# Fitting a helical minibinder to a DUF5615 protein

How does a small helical protein cover a surface where greasy and charged side chains sit side by side? Valines and phenylalanines gain from being shielded from water, while nearby lysines, arginines and acids need either water or a polar partner. That is the problem posed by this site on a DUF5615 domain-containing protein from Ekhidna.

Target sequence: MTKCFLKVKFIIDENISPQVAVIFRSHGLHAYHINEMKSNKKQRVKDDQLRSLTIHKGYIIVTKDDDFVKSFVSRKIPEKLIFVYGLEQKESLLTRMEEVIPDLTPLLEKHDFIEINAHEVRFPFAD

Starting minibinder, 83 residues: GVKKLIRILDKLESVYGKDMRQAAYALEYAKLAVKKLFPNASKELKDALESLTEAFANDASKKTMKKKIDRLKKAIKEDAARQ

The predicted pose of the binder on its target:
Amino acid sequence: MTKCFLKVKFIIDENISPQVAVIFRSHGLHAYHINEMKSNKKQRVKDDQLRSLTIHKGYIIVTKDDDFVKSFVSRKIPEKLIFVYGLEQKESLLTRMEEVIPDLTPLLEKHDFIEINAHEVRFPFAD
Amino acid sequence: GVKKLIRILDKLESVYGKDMRQAAYALEYAKLAVKKLFPNASKELKDALESLTEAFANDASKKTMKKKIDRLKKAIKEDAARQ
């Protein structure tokens, strides 16, 4: 049976290095840092506008911000979320993201919420 | 079962306002437990859970959250008694 491919689009949140989006793209993933999506480089994207993009455009958020975990739980927005923690240095973050990328598409077919830290990829809501 | 679900709601109440990520996890665990334990949940159980979820989304006061949690606990016990 042909695997149902997941056409995923990632938004890398502003608290994560833009280089993560570059690394995602170099591995064939459709990813944009939020600063690349602004029509005006000085324009701040409000949380409501970001949530609208995830609903209407199907973006998966990669973030360090607990507020997205709250929104995922309470509003199902985004419908899929990657929460990153414990990776404060840029070089460790980039290295870790590159390690995880080959697994992301299959994992996102099975899980709506993924945690990534320096040592593991976790699925806290998988039973 | 039901005893564990009640403990999850106690956890939500205890961490609310103190550790909002843990509160979000507790709320999601409660939603999953309700779905597992009550596949034919009553309207009141569904409404109580939705009301709690909305209160959480809207940064409700601890007093409001306790009221919504208490309503949900009552609905859970009533549904459990009917099975």
């Amino acid at each position: 049976m042909t695997k149902c491919f997941l056409k995923v689009k990632f938004i890398i949140d502003e608290n994560i290095s833009p280089q993560v989006a570059v690394i995602f793209r170099s591995h064939g993933l459709h990813a944009y840092h939020i600063n690349e999506m602004k029509s005006n480089k000085k324009q701040r994207v409000k949380d409501d506008q970001l949530r609208s993009l995830t609903i209407h455009k199907g973006y998966i958020i990669v973030t360090k911000d607990d507020d997205f975990v709250k929104s995922f739980v309470s509003r199902k927005i985004p419908e899929k979320l990657i929460f990153v923690y414990g990776l404060e240095q840029k070089e460790s973050l980039l290295t870790r993201m590159e390690e995880v990328i080959p697994d992301l598409t299959p994992l996102l077919e099975k899980h709506d919420f993924i945690e990534i830290n320096a040592h593991e990829v976790r699925f806290p809501f998988a039973d | 079962g039901v005893k564990k679900l009640i403990r999850i709601l106690d956890k939500l109440e205890s961490v609310y306002g103190k550790d909002m990520r843990q509160a979000a996890y507790a709320l999601e665990y409660a939603k999953l437990a309700v779905k597992k334990l009550f596949p034919n949940a009553s309207k009141e159980l569904k409404d109580a859970l939705e009301s709690l979820t909305e209160a959480f989304a809207n940064d409700a006061s601890k007093k409001t959250m306790k009221k919504k949690i208490d309503r949900l606990k009552k609905a859970i016990k009533e549904d459990a008694a009917r099975q």

Everything said here about binding, structures and outcomes alike, comes from computed predictions rather than measurements.

The site includes a helical stretch of the target carrying D66, V69, K70, V73, S74 and R75, strand residues such as F83, F113 and E115, and a loop bearing P124 and F125. The binder faces it with helices 2 and 3. Each design is made from the running best, initially the starting sequence, and compared with it.

## Y25→E and E28→D

Both replacements fall on binder helix 2. Y25 lies against the target's V69, F113 and F125 and hydrogen bonds to its E115, while binder E28 rests on target V73 and F125.

The design ranks far worse, and no reliable binding pose emerges. Trading an aromatic ring for an acid near target E115 could be costly, as could shortening residue 28, but this pair cannot separate the effects.

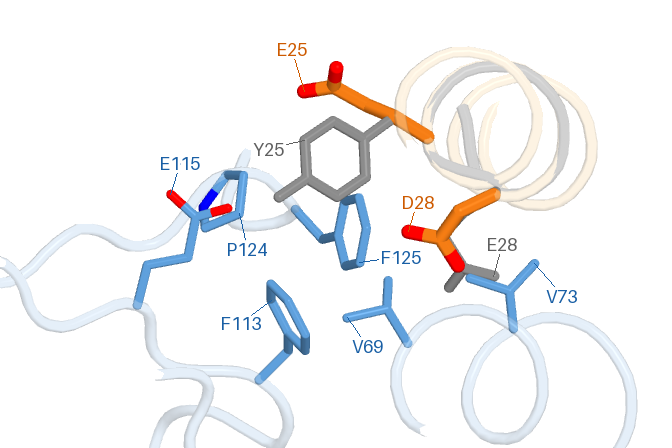
Y25→E and E28→D laid onto the earlier pose, with old side chains gray, new ones orange and target residues, including V69, V73, E115 and F125, blue. Here and below, any dashes link polar atoms that lie close in one sampled model; some don't hold up in repeat predictions, and the text doesn't count them.

## A24→S

Binder A24, on helix 2, touches target V73. Serine adds a hydroxyl to this small side chain.

This design ranks better and becomes the running best. S24 reaches target V69 as well as V73, and binder A57 gains a backbone hydrogen bond to target R75. Meanwhile, binder R21 loses its salt bridge to target D66, and binder L27 eases off V73. A subtle resettling of the helices may explain the gain.

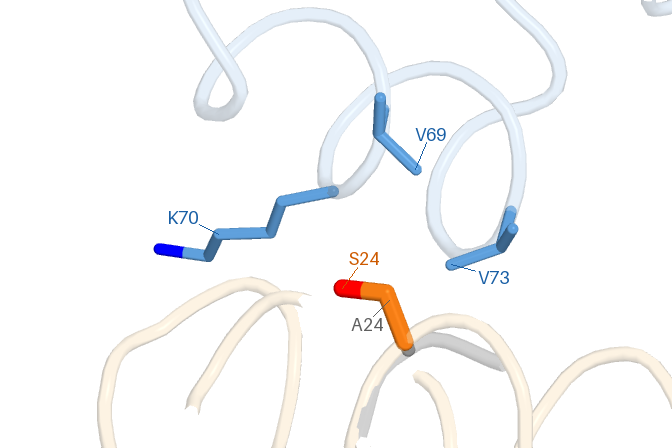
A24→S beside target V69, K70 and V73.

## F56→E

On binder helix 3, F56 leans against target K70. Glutamate puts a negative charge in place of the ring.

The result ranks far worse, with no dependable placement of the binder. Although an acid could pair with lysine's charged tip, the ring probably supplies something more useful: a broad surface for lysine's hydrocarbon stem.

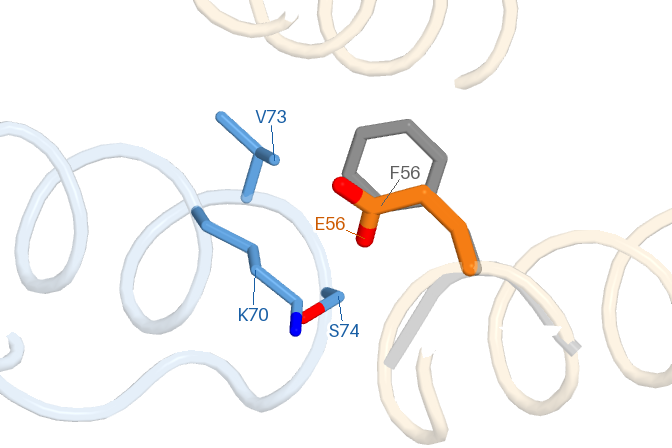
F56→E laid onto the earlier pose, with target K70, V73 and S74.

## L27→W

Binder L27, on helix 2, only grazes target V73 in the running best. Here it becomes the much larger tryptophan.

The replacement ranks far worse and leaves the pose uncertain. A light contact need not mean spare room, and the double ring may simply not fit.

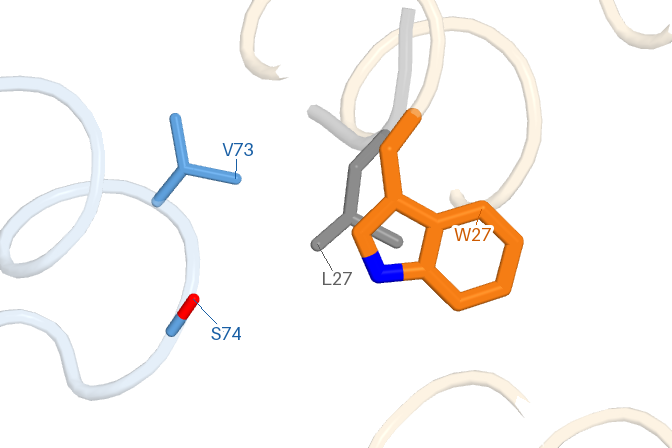
L27→W near target V73 and S74.

## E28→R

This replacement reverses the charge of binder E28, which lies across target V73 and F125.

It ranks far worse. Arginine keeps both contacts and binder L27 returns to V73, but binder L32 loses target F125. The longer side chain may disturb neighboring packing, or its positive charge may sit poorly near target K76.

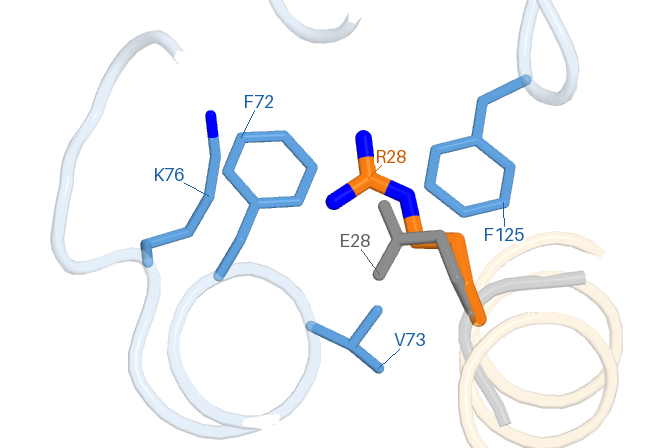
E28→R among target F72, V73, K76 and F125.

## A57→E

Binder A57, on helix 3, nestles against target R75 and makes a backbone hydrogen bond to it. Glutamate adds length and a charge opposite to arginine's.

Against the running best, this ranks far worse, and no convincing complex is predicted. Backbone hydrogen bonding needs a close approach, which a larger side chain plausibly blocks.

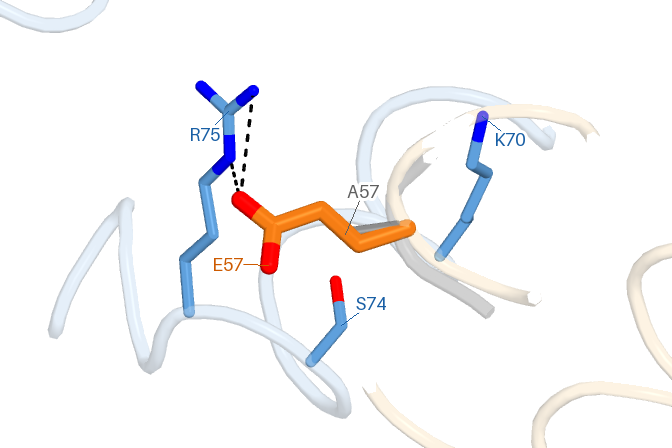
A57→E with target K70, S74 and R75.

## L27→V and A57→Q

Binder L27, at the fringe of target V73, shrinks to valine, while binder A57, against target R75, grows into neutral glutamine.

Together they rank far worse, without a trustworthy pose. Crowding at position 57 would fit both this result and the glutamate one, but valine is less comfortable in helices than leucine and could also contribute.

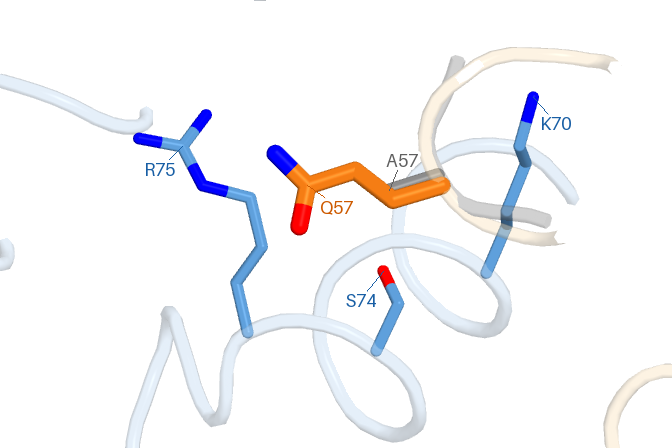
A57→Q with target K70, S74 and R75.

## L32→A

Binder L32, on helix 2, contacts the ring of target F125. Alanine trims it to a methyl group.

The trimmed design ranks worse. A32 has no lasting contact with the target, and binder Y25 also loses target V69. The leucine seems to cover F125 while helping to keep the rest of the helix seated.

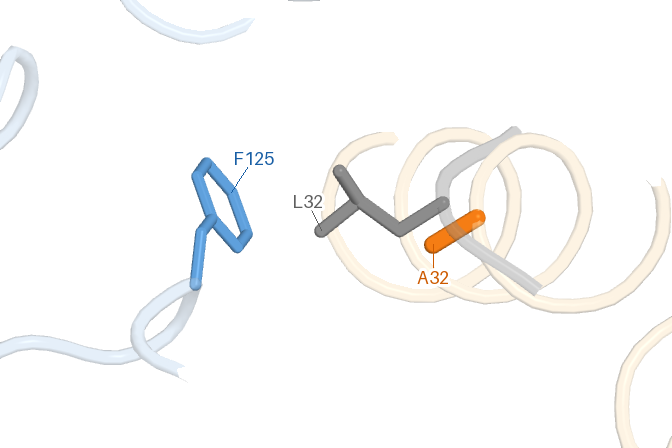
L32→A beside target F125.

## R21→P

Binder R21, on helix 2, rests against target D66 and F83. Its replacement is proline, whose side chain loops back onto the backbone.

This ranks far worse. The binder adopts a different pose, with P21 meeting target I34, M37, V45, Q49 and L53. Proline removes arginine's reach and cannot donate a helical hydrogen bond, either of which might undermine the original arrangement.

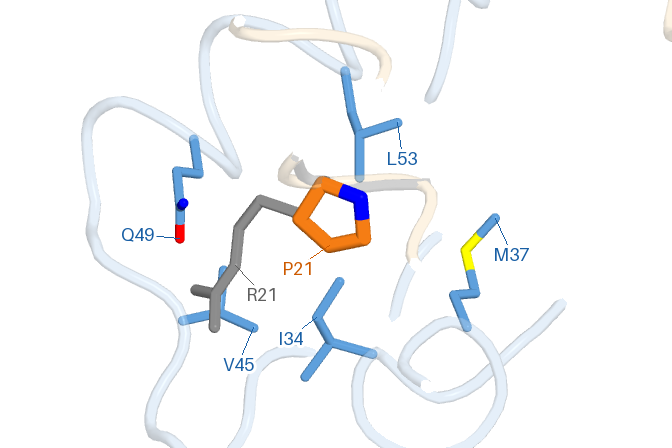
R21→P with the old binder laid onto the new pose, near target I34, M37, V45, Q49 and L53.

## T53→I

Binder T53, on helix 3, touches target S74. Isoleucine keeps threonine's branched shape but exchanges the hydroxyl for more hydrocarbon.

The design ranks better, so I53 joins S24 in the running best. Its partner is still target S74, and the contacts alone do not explain the gain. Isoleucine may fill the space more snugly or cost less to bury.

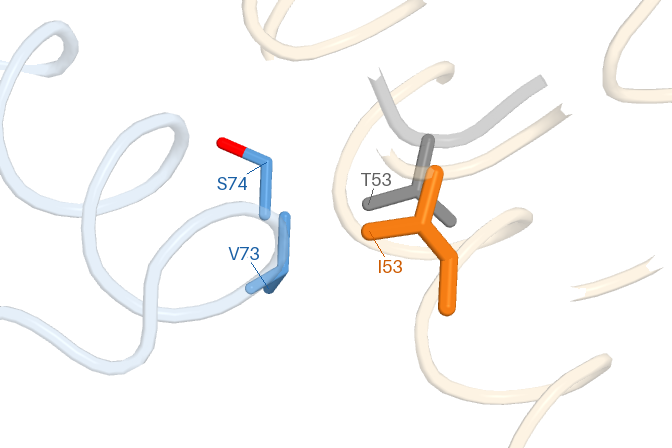
T53→I beside target V73 and S74.

## E28→W and N58→W

Tryptophan replaces both binder E28, which covers target V73 and F125, and binder N58, which hydrogen bonds from helix 3 to target R75.

The pair ranks far worse. W28 keeps the old partners, but W58 finds no steady one. Binder Y25 loses target V69, and binder L32 loses target F125. Binder R21 leaves target D66 for the target's Y85 and a salt bridge with its E115, close to the like charge of its R122. Bulk at 28, the missing hydrogen bond at 58, or both could be responsible.

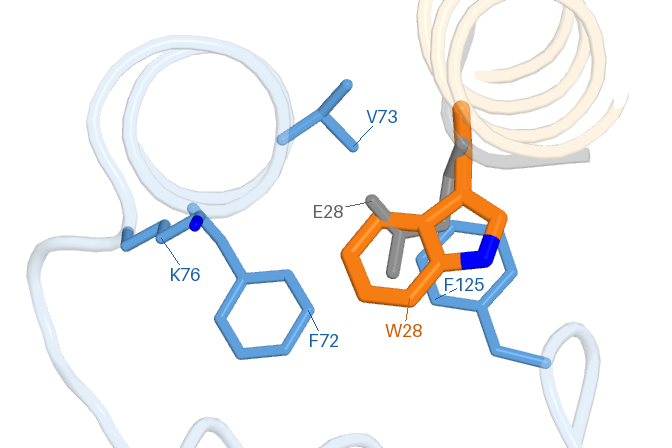
E28→W among target F72, V73, K76 and F125.

## Y29→T

Binder Y29, on helix 2, lies against target P124 and F125 and hydrogen bonds to the P124 backbone. Threonine also carries a hydroxyl, on a much shorter frame.

With threonine, the design ranks far worse. T29 only brushes target F125, and the hydrogen bond is gone. Tyrosine's ring apparently provides both a packing surface and the reach to deliver its hydroxyl.

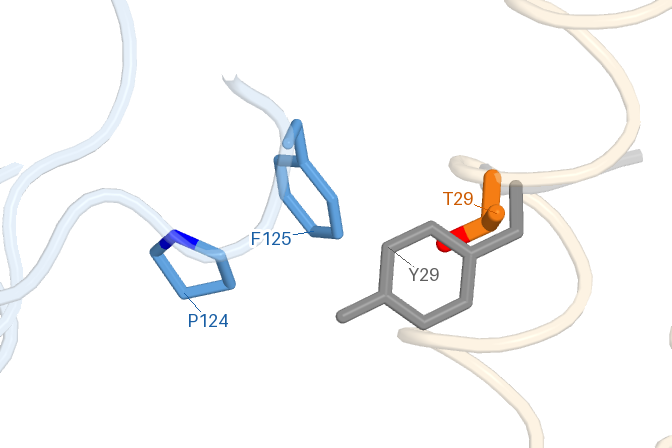
Y29→T beside target P124 and F125.

## E28→D

Binder E28, against target V73 and F125, now becomes aspartate with no accompanying replacement. The charge stays while the chain shortens by a carbon.

That design ranks far worse, and its pose cannot be assigned with confidence. Negative charge is evidently not enough. Aspartate probably offers too little hydrocarbon and brings its carboxylate too close to the greasy patch.

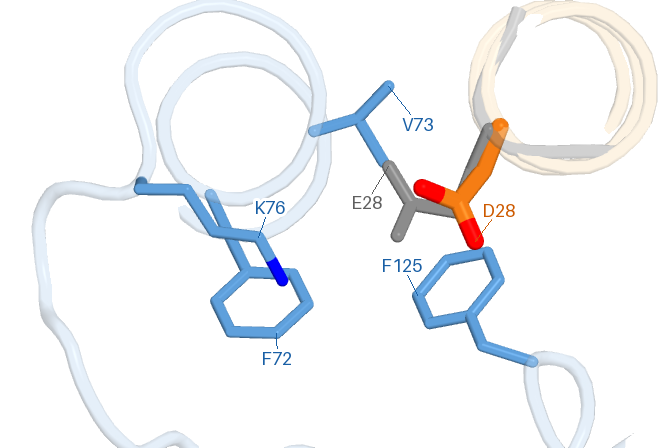
E28→D among target F72, V73, K76 and F125.

## I53→D

Binder I53 sits against target S74. Aspartate makes this position short and charged.

The outcome is a far worse ranking and no well-defined complex. Isoleucine, threonine and aspartate fall in order of increasing polarity, suggesting that this spot favors a side chain that sheds water easily.

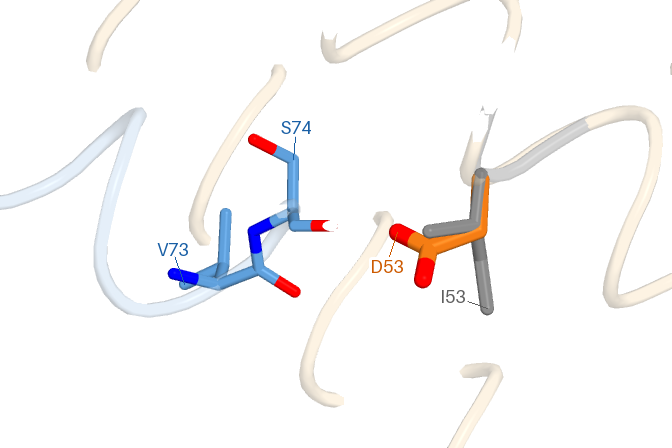
I53→D laid onto the earlier pose, with target V73 and S74.

## S24→R

Binder S24 is tucked against target V69 and V73. Arginine is much longer and positively charged.

This design ranks far worse, with the binder's placement unresolved. Since alanine and serine both fit, the likely problem is forcing a large, charged group into a tight space beside the valines.

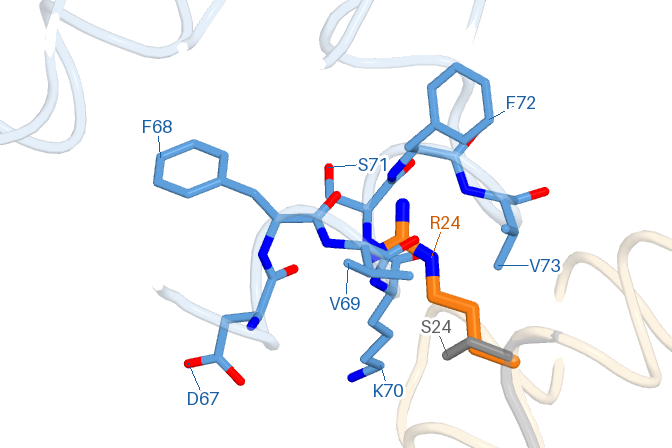
S24→R laid onto the earlier pose, along target residues D67 through V73.

## M20→L and E78→A

Binder M20, on helix 2, becomes leucine, and binder E78, on helix 4, becomes alanine. Neither original residue touches the target consistently.

The combination ranks better, and both replacements enter the running best. L20 settles against target D66, D67 and K70, while binder R21 gives up its contact with D66. A78 stays out of the interface. The new packing makes leucine the more obvious explanation, but neither replacement is tested alone, and alanine could help by stabilizing its helix.

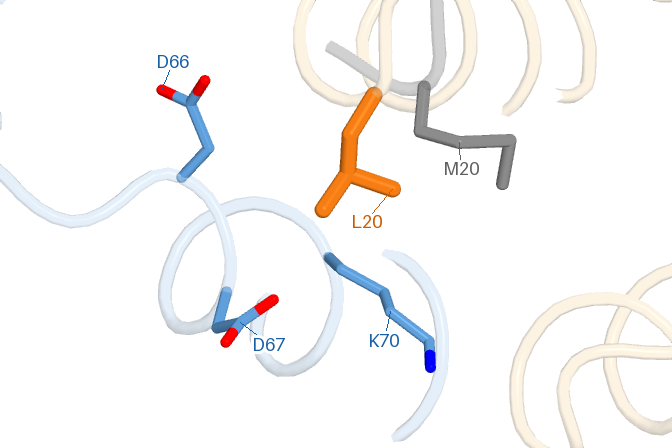
M20→L beside target D66, D67 and K70.

## K62→P

Binder K62, on helix 4, has no persistent target contact. It becomes proline.

The ranking is about the same, and the running best keeps its lysine. P62 also stays off the target. It lies near the beginning of its helix, where proline is often tolerated, which may explain the indifference.

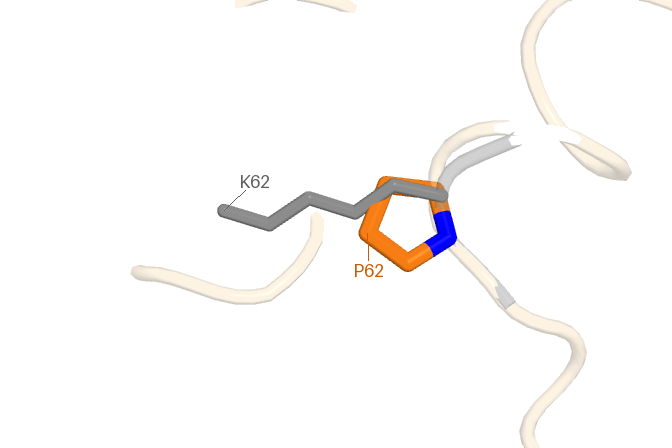
K62→P, with no target residue close enough to be drawn.

## E28→M

Methionine gives binder position 28 an uncharged side chain of roughly glutamate's length, where E28 meets target V73 and F125.

This design ranks about level with the running best and is not carried forward. M28 keeps both contacts and adds target F72. Taken with the other replacements here, this suggests that moderate length and a slender shape matter more than negative charge.

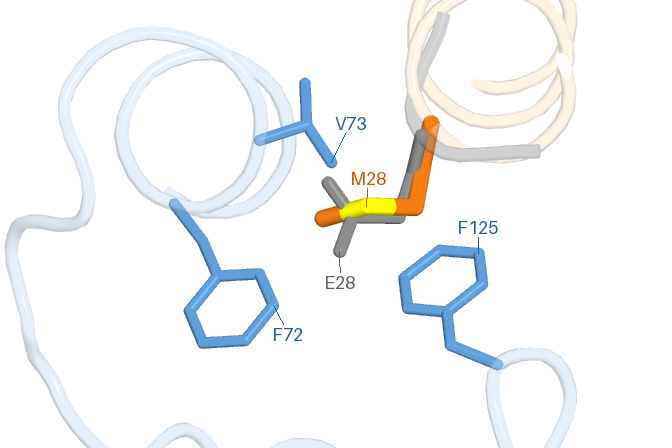
E28→M among target F72, V73 and F125.

## E50→A

Binder E50, on helix 3, makes no regular contact with the target. Alanine removes its charge and most of its side chain.

The design ranks much the same, so E50 stays. A50 finds no target partner either, consistent with a position that contributes little to predicted binding.

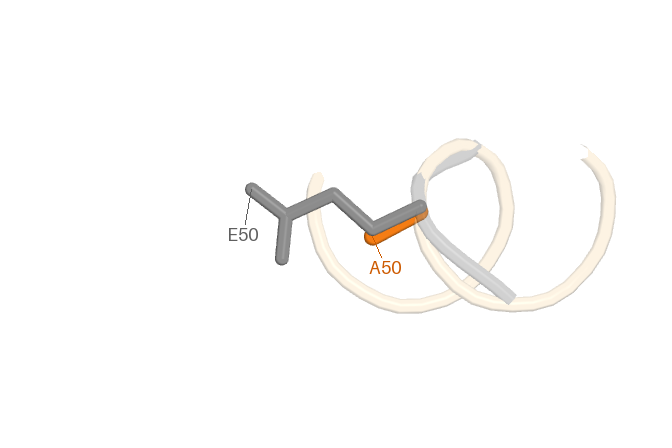
E50→A, with no target residue near enough to show.

## The overall best design

The best design carries M20→L, A24→S, T53→I and E78→A. It ranks far better than the start, and its interface is predicted with confidence.

Final sequence: GVKKLIRILDKLESVYGKDLRQASYALEYAKLAVKKLFPNASKELKDALESLIEAFANDASKKTMKKKIDRLKKAIKADAARQ

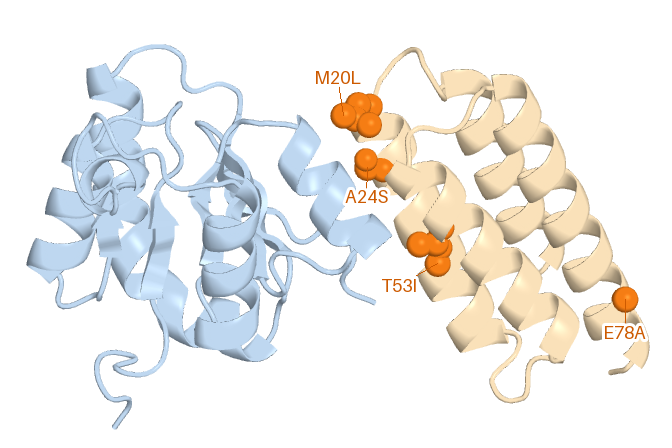
The whole final complex, with the target pale blue, the binder pale orange and side chains that differ from the start as orange spheres.

## What this target wants from a binder

On binder helix 2, the predictions favor close coverage of the target's V69, V73 and F125. Binder Y25 and Y29 combine ring packing with hydrogen bonds, to target E115 and the target P124 backbone respectively, though Y25 is never replaced alone. Binder position 32 favors leucine over alanine, position 28 suits a slender, medium-length glutamate or methionine, and position 24 favors a small residue, with serine ahead of alanine. Leucine at binder position 20, favored together with E78→A, extends the interface. Binder R21 rests on target F83, and binder K31 hydrogen bonds to the backbone of target V73.

On binder helix 3, the predictions favor nonpolar isoleucine at 53, phenylalanine at 56 against target K70, and a small alanine at 57 beside target R75. Binder N58 adds a hydrogen bond to R75, and D59 in the following loop forms a salt bridge with K70, though their individual worth is untested.

The predictions disfavor acids at binder positions 53, 56 and 57, even with positive target residues nearby. They also argue against large side chains at 24 and 27, aspartate or arginine at 28, shortening 29 or 32, and proline at 21. Across this site, modelled binding appears to depend more on side chains of fitting size and shape than on added opposite charges.